User: My target is the ribosomal silencing factor RsfS from Bacteroidota: MSTQVKVKRRSKLVAEELTDLIVDSIQEIKGKNIVKLDLRLLEDAPTDFFIICEGTSTTQVKGISDNIQRRLKETGLLASHVEGERNALWICLDYFTVVVHVFYPETRHFYELEDLWGDATITQYGSL

My starting design is a 63-residue minibinder: MLTKEEYLQLIKDVYEEEKDISPTYARFIIYYYKQAEKAKTDEEADEVYKKFEKEVIGNIKLQ

Predicted structure:
């Protein structure tokens, strides 16, 4: 019995593979305090994963966002929507199954976004 | 503190303003609306609304 795989691997990465590329892109620019929230078991969740990180300046926040977008564009993926690039205190990149939040540190501490999603499975990535 | 029904209306009003501006936040507003609908008391709805304020309204104000 022959089984043929019908998976379309050329069009885009599966969501978890996409998170790996995003995290690598953040680490490449020395982004800090990188966490992944897995929302797949939450009822009605608006996305499968969050990636949350911070830069130490608004310049680095913008740089992290730009590098994520550059690296994902090389794989044929563009964000469907981007918020917050003007002042770079809280940039949101929407890749449908993954939403990325890049924060200035004071902004991250004020909003405590990962605490709002406390039922998610959290992975913290090693960093400074 | 408002009633559950008042919180639902506030969330819906934000959705109507954002649905044609930010597809991302439109999805998140719908999520929060559904969570508020599940609330069994006004206090539970208030807790959902506070999370909605932090995530959605907070980001909108920064833009």
């Amino acid at each position: 019995m022959s089984t043929q795989v019908k998976v379309k691997r050329r069009s885009k990465l599966v969501a978890e593979e996409l998170t790996d590329l995003i995290v690598d892109s953040i680490q490449e620019i020395k982004g800090k305090n990188i966490v992944k929230l897995d929302l797949r078991l939450l009822e009605d969740a608006p996305t499968d994963f969050f990636i949350i990180c911070e830069g130490t300046s608004t310049t680095q926040v913008k740089g992290i966002s730009d590098n994520i977008q550059r690296r994902l564009k090389e794989t044929g993926l563009l964000a469907s929507h981007v918020e917050g690039e003007r002042n770079a205190l809280w940039i949101c990149l929407d890749y449908f199954t993954v939403v990325v939040h890049v924060f200035y540190p004071e902004t991250r501490h004020f909003y405590e976004l990962e605490d709002l999603w406390g039922d998610a499975t959290i992975t913290q990535y090693g960093s400074l | 503190m408002l009633t559950k029904e008042e919180y639902l209306q506030l969330i819906k009003d934000v959705y109507e303003e954002e649905k044609d501006i930010s597809p991302t936040y439109a999805r998140f507003i719908i999520y929060y609306y559904k969570q508020a609908e599940k609330a069994k008391t006004d206090e539970e709805a208030d807790e959902v609304y506070k999370k909605f304020e932090k995530e959605v309204i907070g980001n909108i104000k920064l833009q």

Where does it sit?

Expert: Binder helix 2 lies against target strand residues including H81, E83 and D94, and the loop around P46. Helix 3 meets target W90, Y111, L113, L116 and W117. All structures and binding outcomes here are computed predictions, not measurements.

User: Is Q35R an upgrade over the starting design?

Expert: No, it's predicted to be a sideways move. Q35, in binder helix 2, only grazes target E43 and D44, and arginine finds no lasting partner despite their negative charge. The starting design stays.

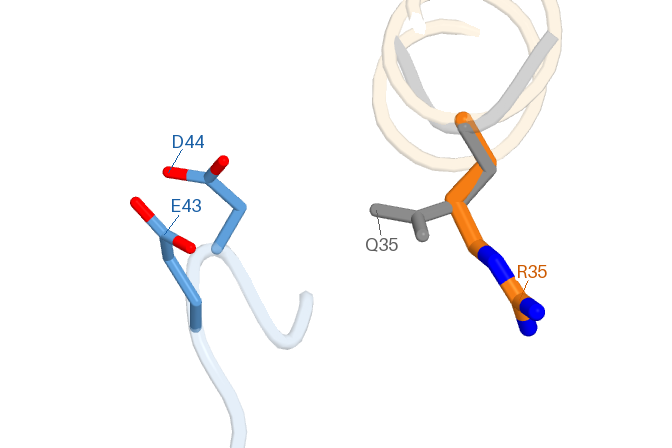
Q35R near target E43 and D44, with the old side chain gray, the new one orange and target residues blue. Throughout, dashed lines are the polar contacts of just the one model drawn; only those that persist from model to model count as bonds in the text.

User: I'm considering ordering F28A. Does it bind better or worse?

Expert: Far worse; predicted binding drops sharply. F28, in binder helix 2, rests against target P46, F50 and V99, whereas the alanine variant can't be placed reliably. A methyl group is probably too small for this hydrophobic patch.

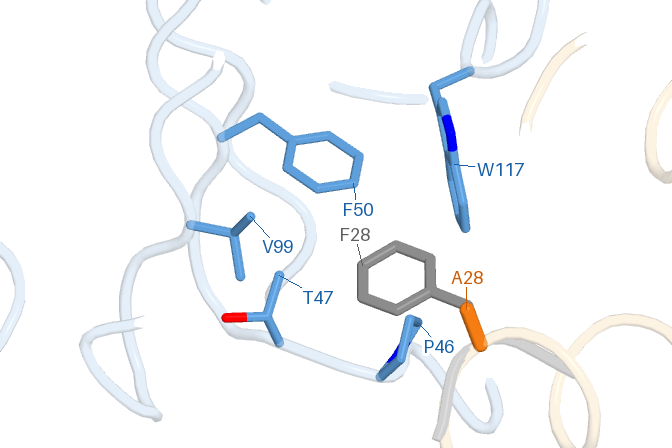
F28A laid onto the earlier pose, with target P46, F50 and V99.

User: Does R27V weaken the interaction?

Expert: Yes, the modelled interaction weakens greatly. From helix 2, binder R27 forms a salt bridge with target D94 and hydrogen bonds to the backbone of P46 and F96. Valine's side chain can do neither, which may explain why no dependable binding arrangement emerges.

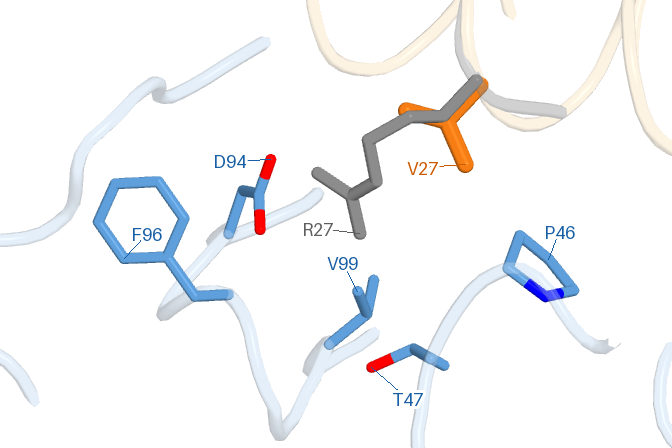
R27V superimposed on the earlier pose, with target P46, D94 and F96.

User: Would I regret ordering Q63R?

Expert: No, it improves predicted binding. The binder's terminal residue trades a hydrogen bond to the target G84 backbone for a salt bridge with E83, and binder Y25 gains contact with target W90. The charge pairing plausibly drives the gain, and Q63R is carried forward.

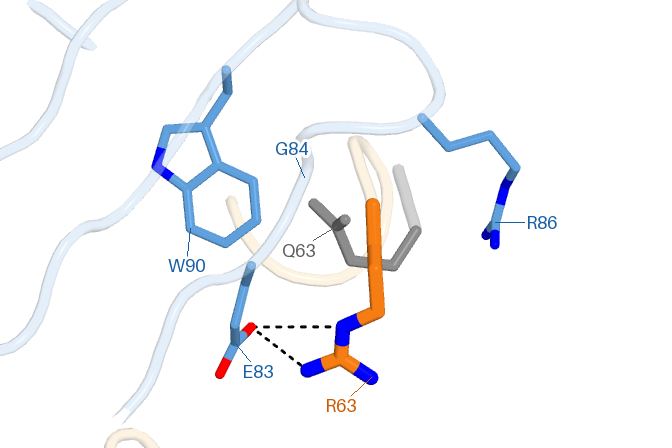
Q63R with target E83, G84 and W90.

User: Is P23A an upgrade over the best design so far?

Expert: No, it's a predicted downgrade. P23, early in binder helix 2, sits against target H81, and alanine doesn't hold that contact. Proline's rigid ring may also help shape the start of the helix.

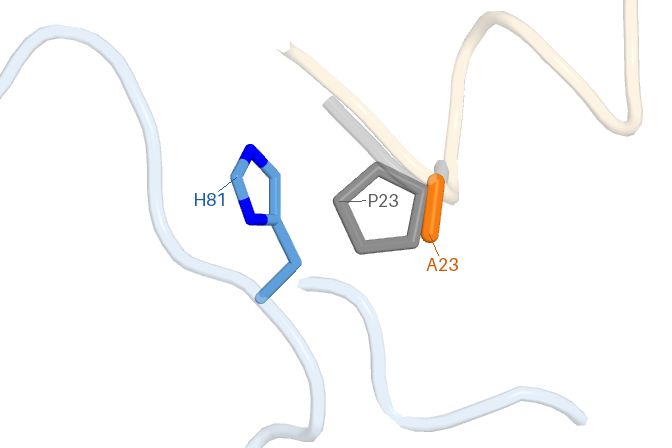
P23A beside target H81.

User: If I order T24K, should I expect better or worse binding?

Expert: Expect much worse binding. T24, in binder helix 2, hydrogen-bonds to target D94. Lysine touches target C92 and D94 but forms neither that bond nor a salt bridge. It is probably too long to place its charge usefully.

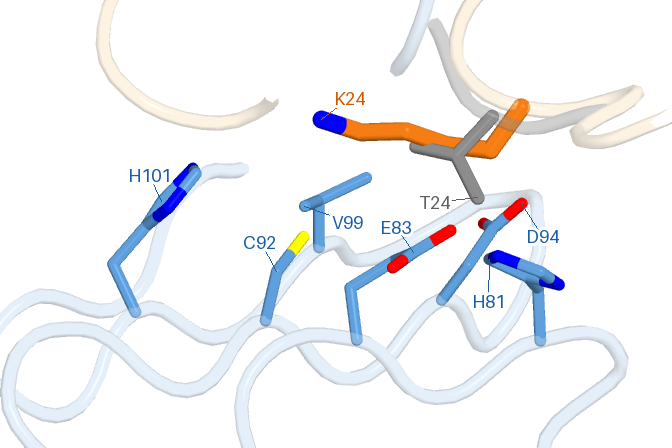
T24K with target C92, D94 and their neighbours.

User: Does R63V loosen the binder's hold?

Expert: Yes, predicted binding falls steeply. Valine loses the salt bridge to target E83 and has no stable contact of its own, while binder Y25 leaves target W90. Gains elsewhere, including a bridge from binder K38 to target E43, apparently can't compensate.

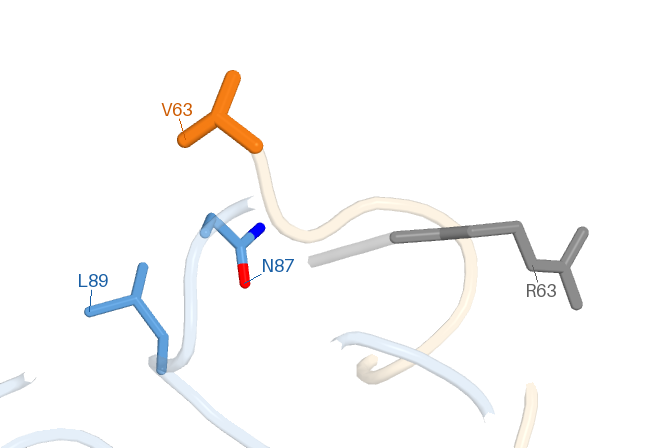
R63V with target N87 and L89, the old binder laid onto the new pose.

User: Is S22A an order I'd regret?

Expert: Probably; computed binding gets worse. Binder S22, in the loop before helix 2, hydrogen-bonds to target E83, while alanine only brushes H81 and E83. The missing hydroxyl is the likely cause, though other contacts also shift.

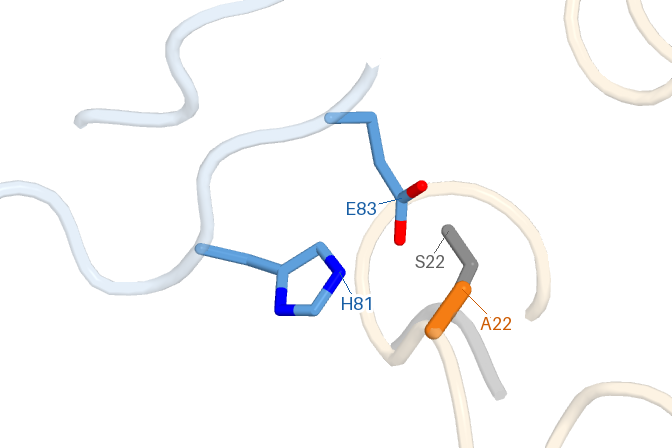
S22A beside target H81 and E83.

User: Is N59K a step up?

Expert: No, it's a step down in predicted binding. N59, in binder helix 3, touches target W90, and lysine also reaches F103, Y111 and L113. However, binder E55 loses its contacts with target L113 and W117. Putting a charge among these largely nonpolar residues may cost more than the added packing returns.

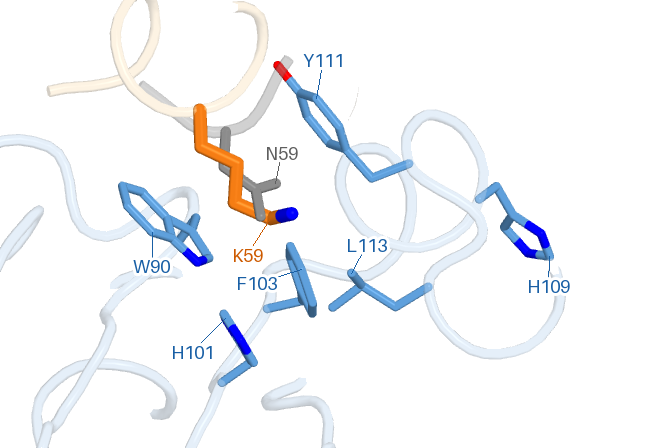
N59K among target W90, F103, Y111 and L113.

User: Would Y31L bind better or worse than the best design so far?

Expert: Worse; modelled binding drops. Y31, in binder helix 2, covers target D44, A45, P46 and W117. Leucine keeps all but A45, and binder E55 loses its hydrogen bond to target W117. A flat ring may fit this loop surface better than a branched chain.

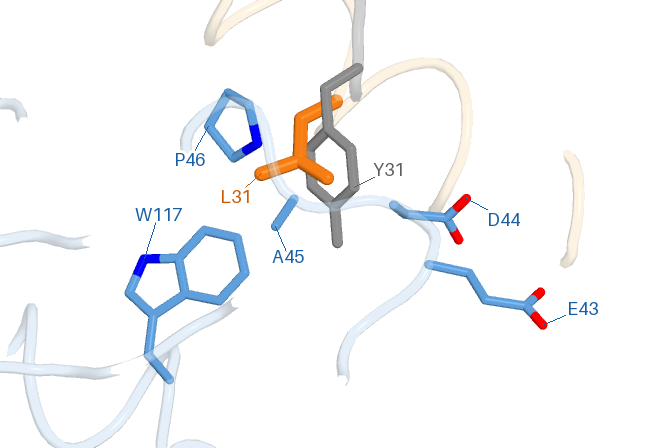
Y31L with target D44, A45, P46 and W117.

User: Does T24I weaken the interaction?

Expert: Yes, it's predicted to. Isoleucine touches target H81, C92, D94 and V99, but lacks threonine's hydrogen bond to D94. Both mutations at this position lose that bond, suggesting that the hydroxyl matters more than extra contact.

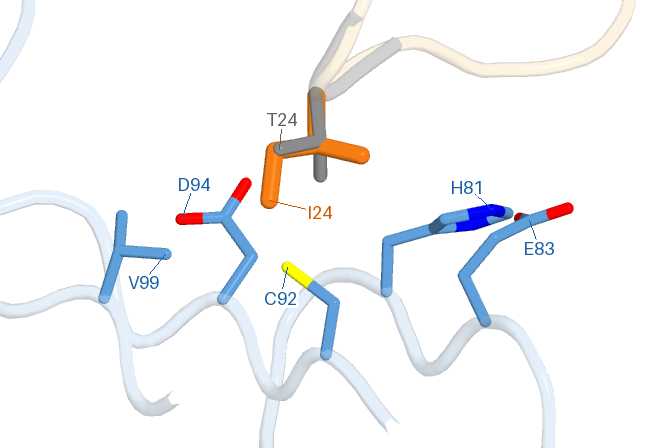
T24I with target H81, C92, D94 and V99.

User: Would I be sorry to order P23Q?

Expert: Probably; expected binding declines. Like alanine, glutamine fails to keep proline's contact with target H81. Binder S22 now touches that histidine, but seems a poor substitute for the ring.

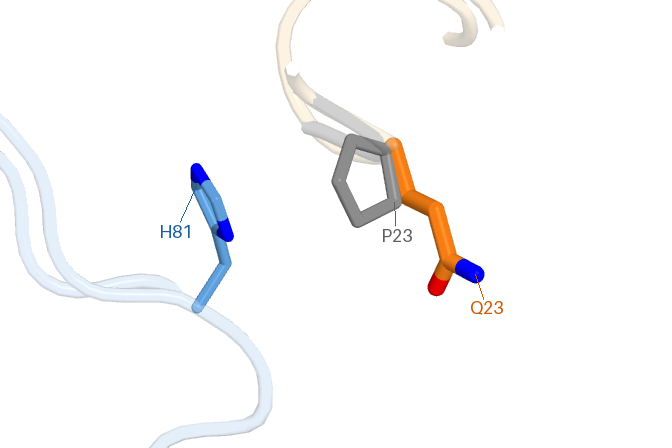
P23Q next to target H81.

User: Is Y32V an upgrade?

Expert: No, predicted binding stays about level. Y32, in binder helix 2, only skims target W117, and valine meets L116 instead. Binder N59 gains contact with target F103 while binder E55 loses target W117, among other shifts that may cancel out. Y32 stays.

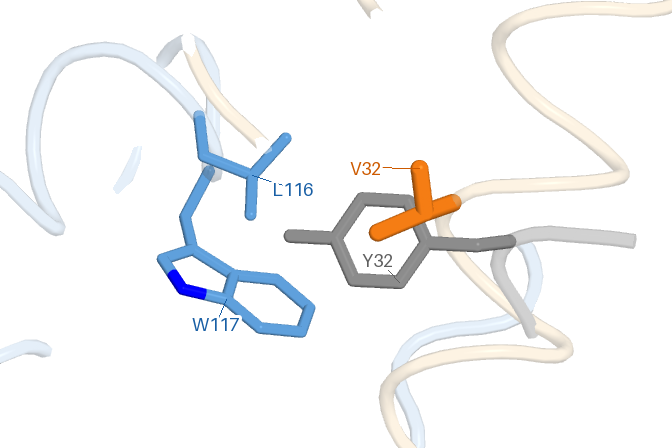
Y32V near target L116 and W117.

User: I'm weighing F28I. Better or worse?

Expert: Better; predicted binding improves. Isoleucine keeps target P46 and F50 but gives up V99, which binder T24 picks up. Binder R27 gains a hydrogen bond to the target F96 backbone, and binder K34 a salt bridge to target D44. Unlike alanine, isoleucine may fill enough of the patch while letting its neighbours settle. F28I is kept alongside Q63R.

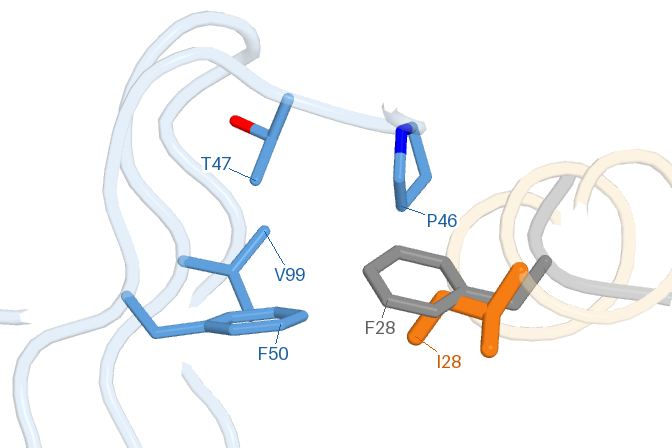
F28I with target P46, F50 and V99.

User: Does N59L weaken binding?

Expert: No, the modelled interaction tightens. In the best design so far, binder N59 touches target W90 and F103; leucine adds Y111. Binder K54 also engages target F110 and Y111, though some contacts disappear, including binder I28 with target F50. This aromatic cluster appears to welcome a hydrophobic side chain without lysine's charge. N59L is carried forward too.

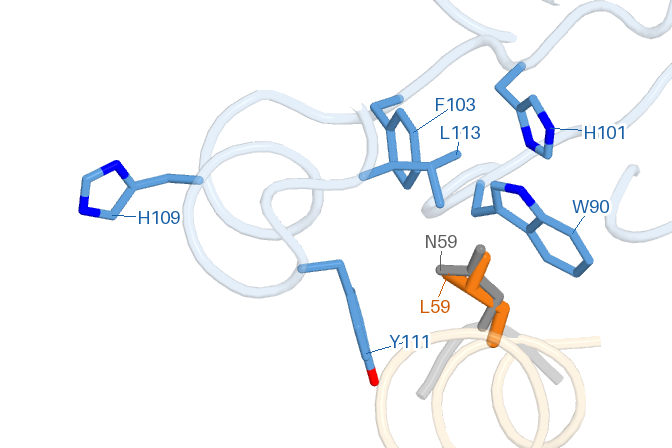
N59L among target W90, F103 and Y111.

User: Would I regret ordering Y31F?

Expert: Not really; predicted binding is essentially unchanged. Both rings lie against target D44, P46 and W117. Together with the leucine trial, this suggests that the ring matters and its hydroxyl is dispensable. The binder keeps Y31.

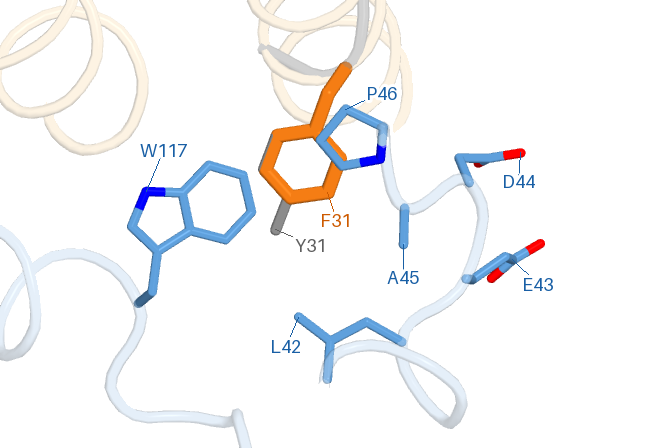
Y31F with target D44, P46 and W117.

User: Is S22R an upgrade over the best design so far?

Expert: No, it's a large predicted downgrade. Arginine replaces serine's hydrogen bond to target E83 with a salt bridge, but binder R63 loses its own bridge to that glutamate. The two arginines probably compete for one partner.

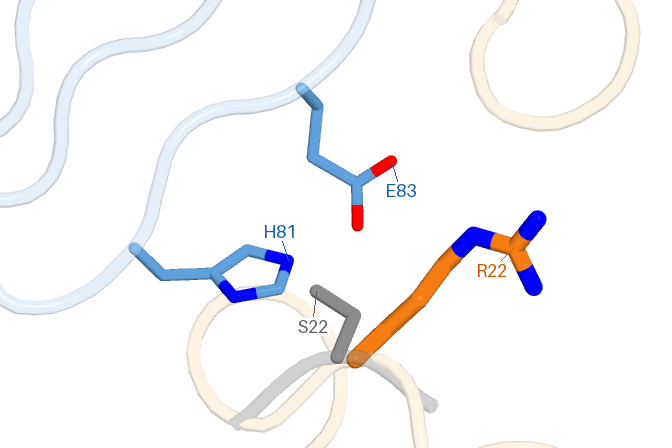
S22R beside target H81 and E83.

User: Which design comes out best overall?

Expert: F28I/N59L/Q63R, which has a confidently modelled interface and is predicted to bind far better than the start: MLTKEEYLQLIKDVYEEEKDISPTYARIIIYYYKQAEKAKTDEEADEVYKKFEKEVIGLIKLR

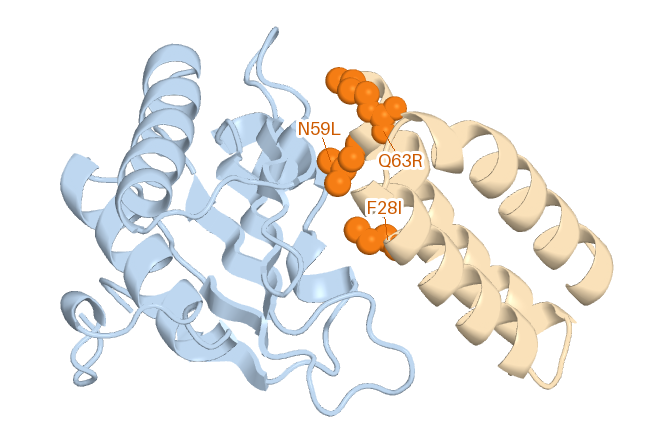
The whole final complex, with the target pale blue, the binder pale orange and the F28I/N59L/Q63R side chains as orange spheres.

User: What does this target want from a binder?

Expert: The predictions favor well-placed polar partners for its acidic strand residues: binder S22 and R63 for target E83, and binder T24 and R27 for target D94. Each pair combines a small hydroxyl side chain with an arginine.

Around these, they favor fitted nonpolar contacts: proline at binder position 23 against target H81, isoleucine at 28 against target P46, an aromatic ring at 31 over target P46 and W117, and leucine at 59 among target W90, F103 and Y111. Binder positions 32 and 35 each tolerate the one mutation tried.

They argue against stripping the binder's polar anchors, replacing P23, shrinking 28 to alanine or removing the ring at 31. Long, positively charged side chains at 22, 24 and 59 are also disfavored, even where an acidic target residue is within reach.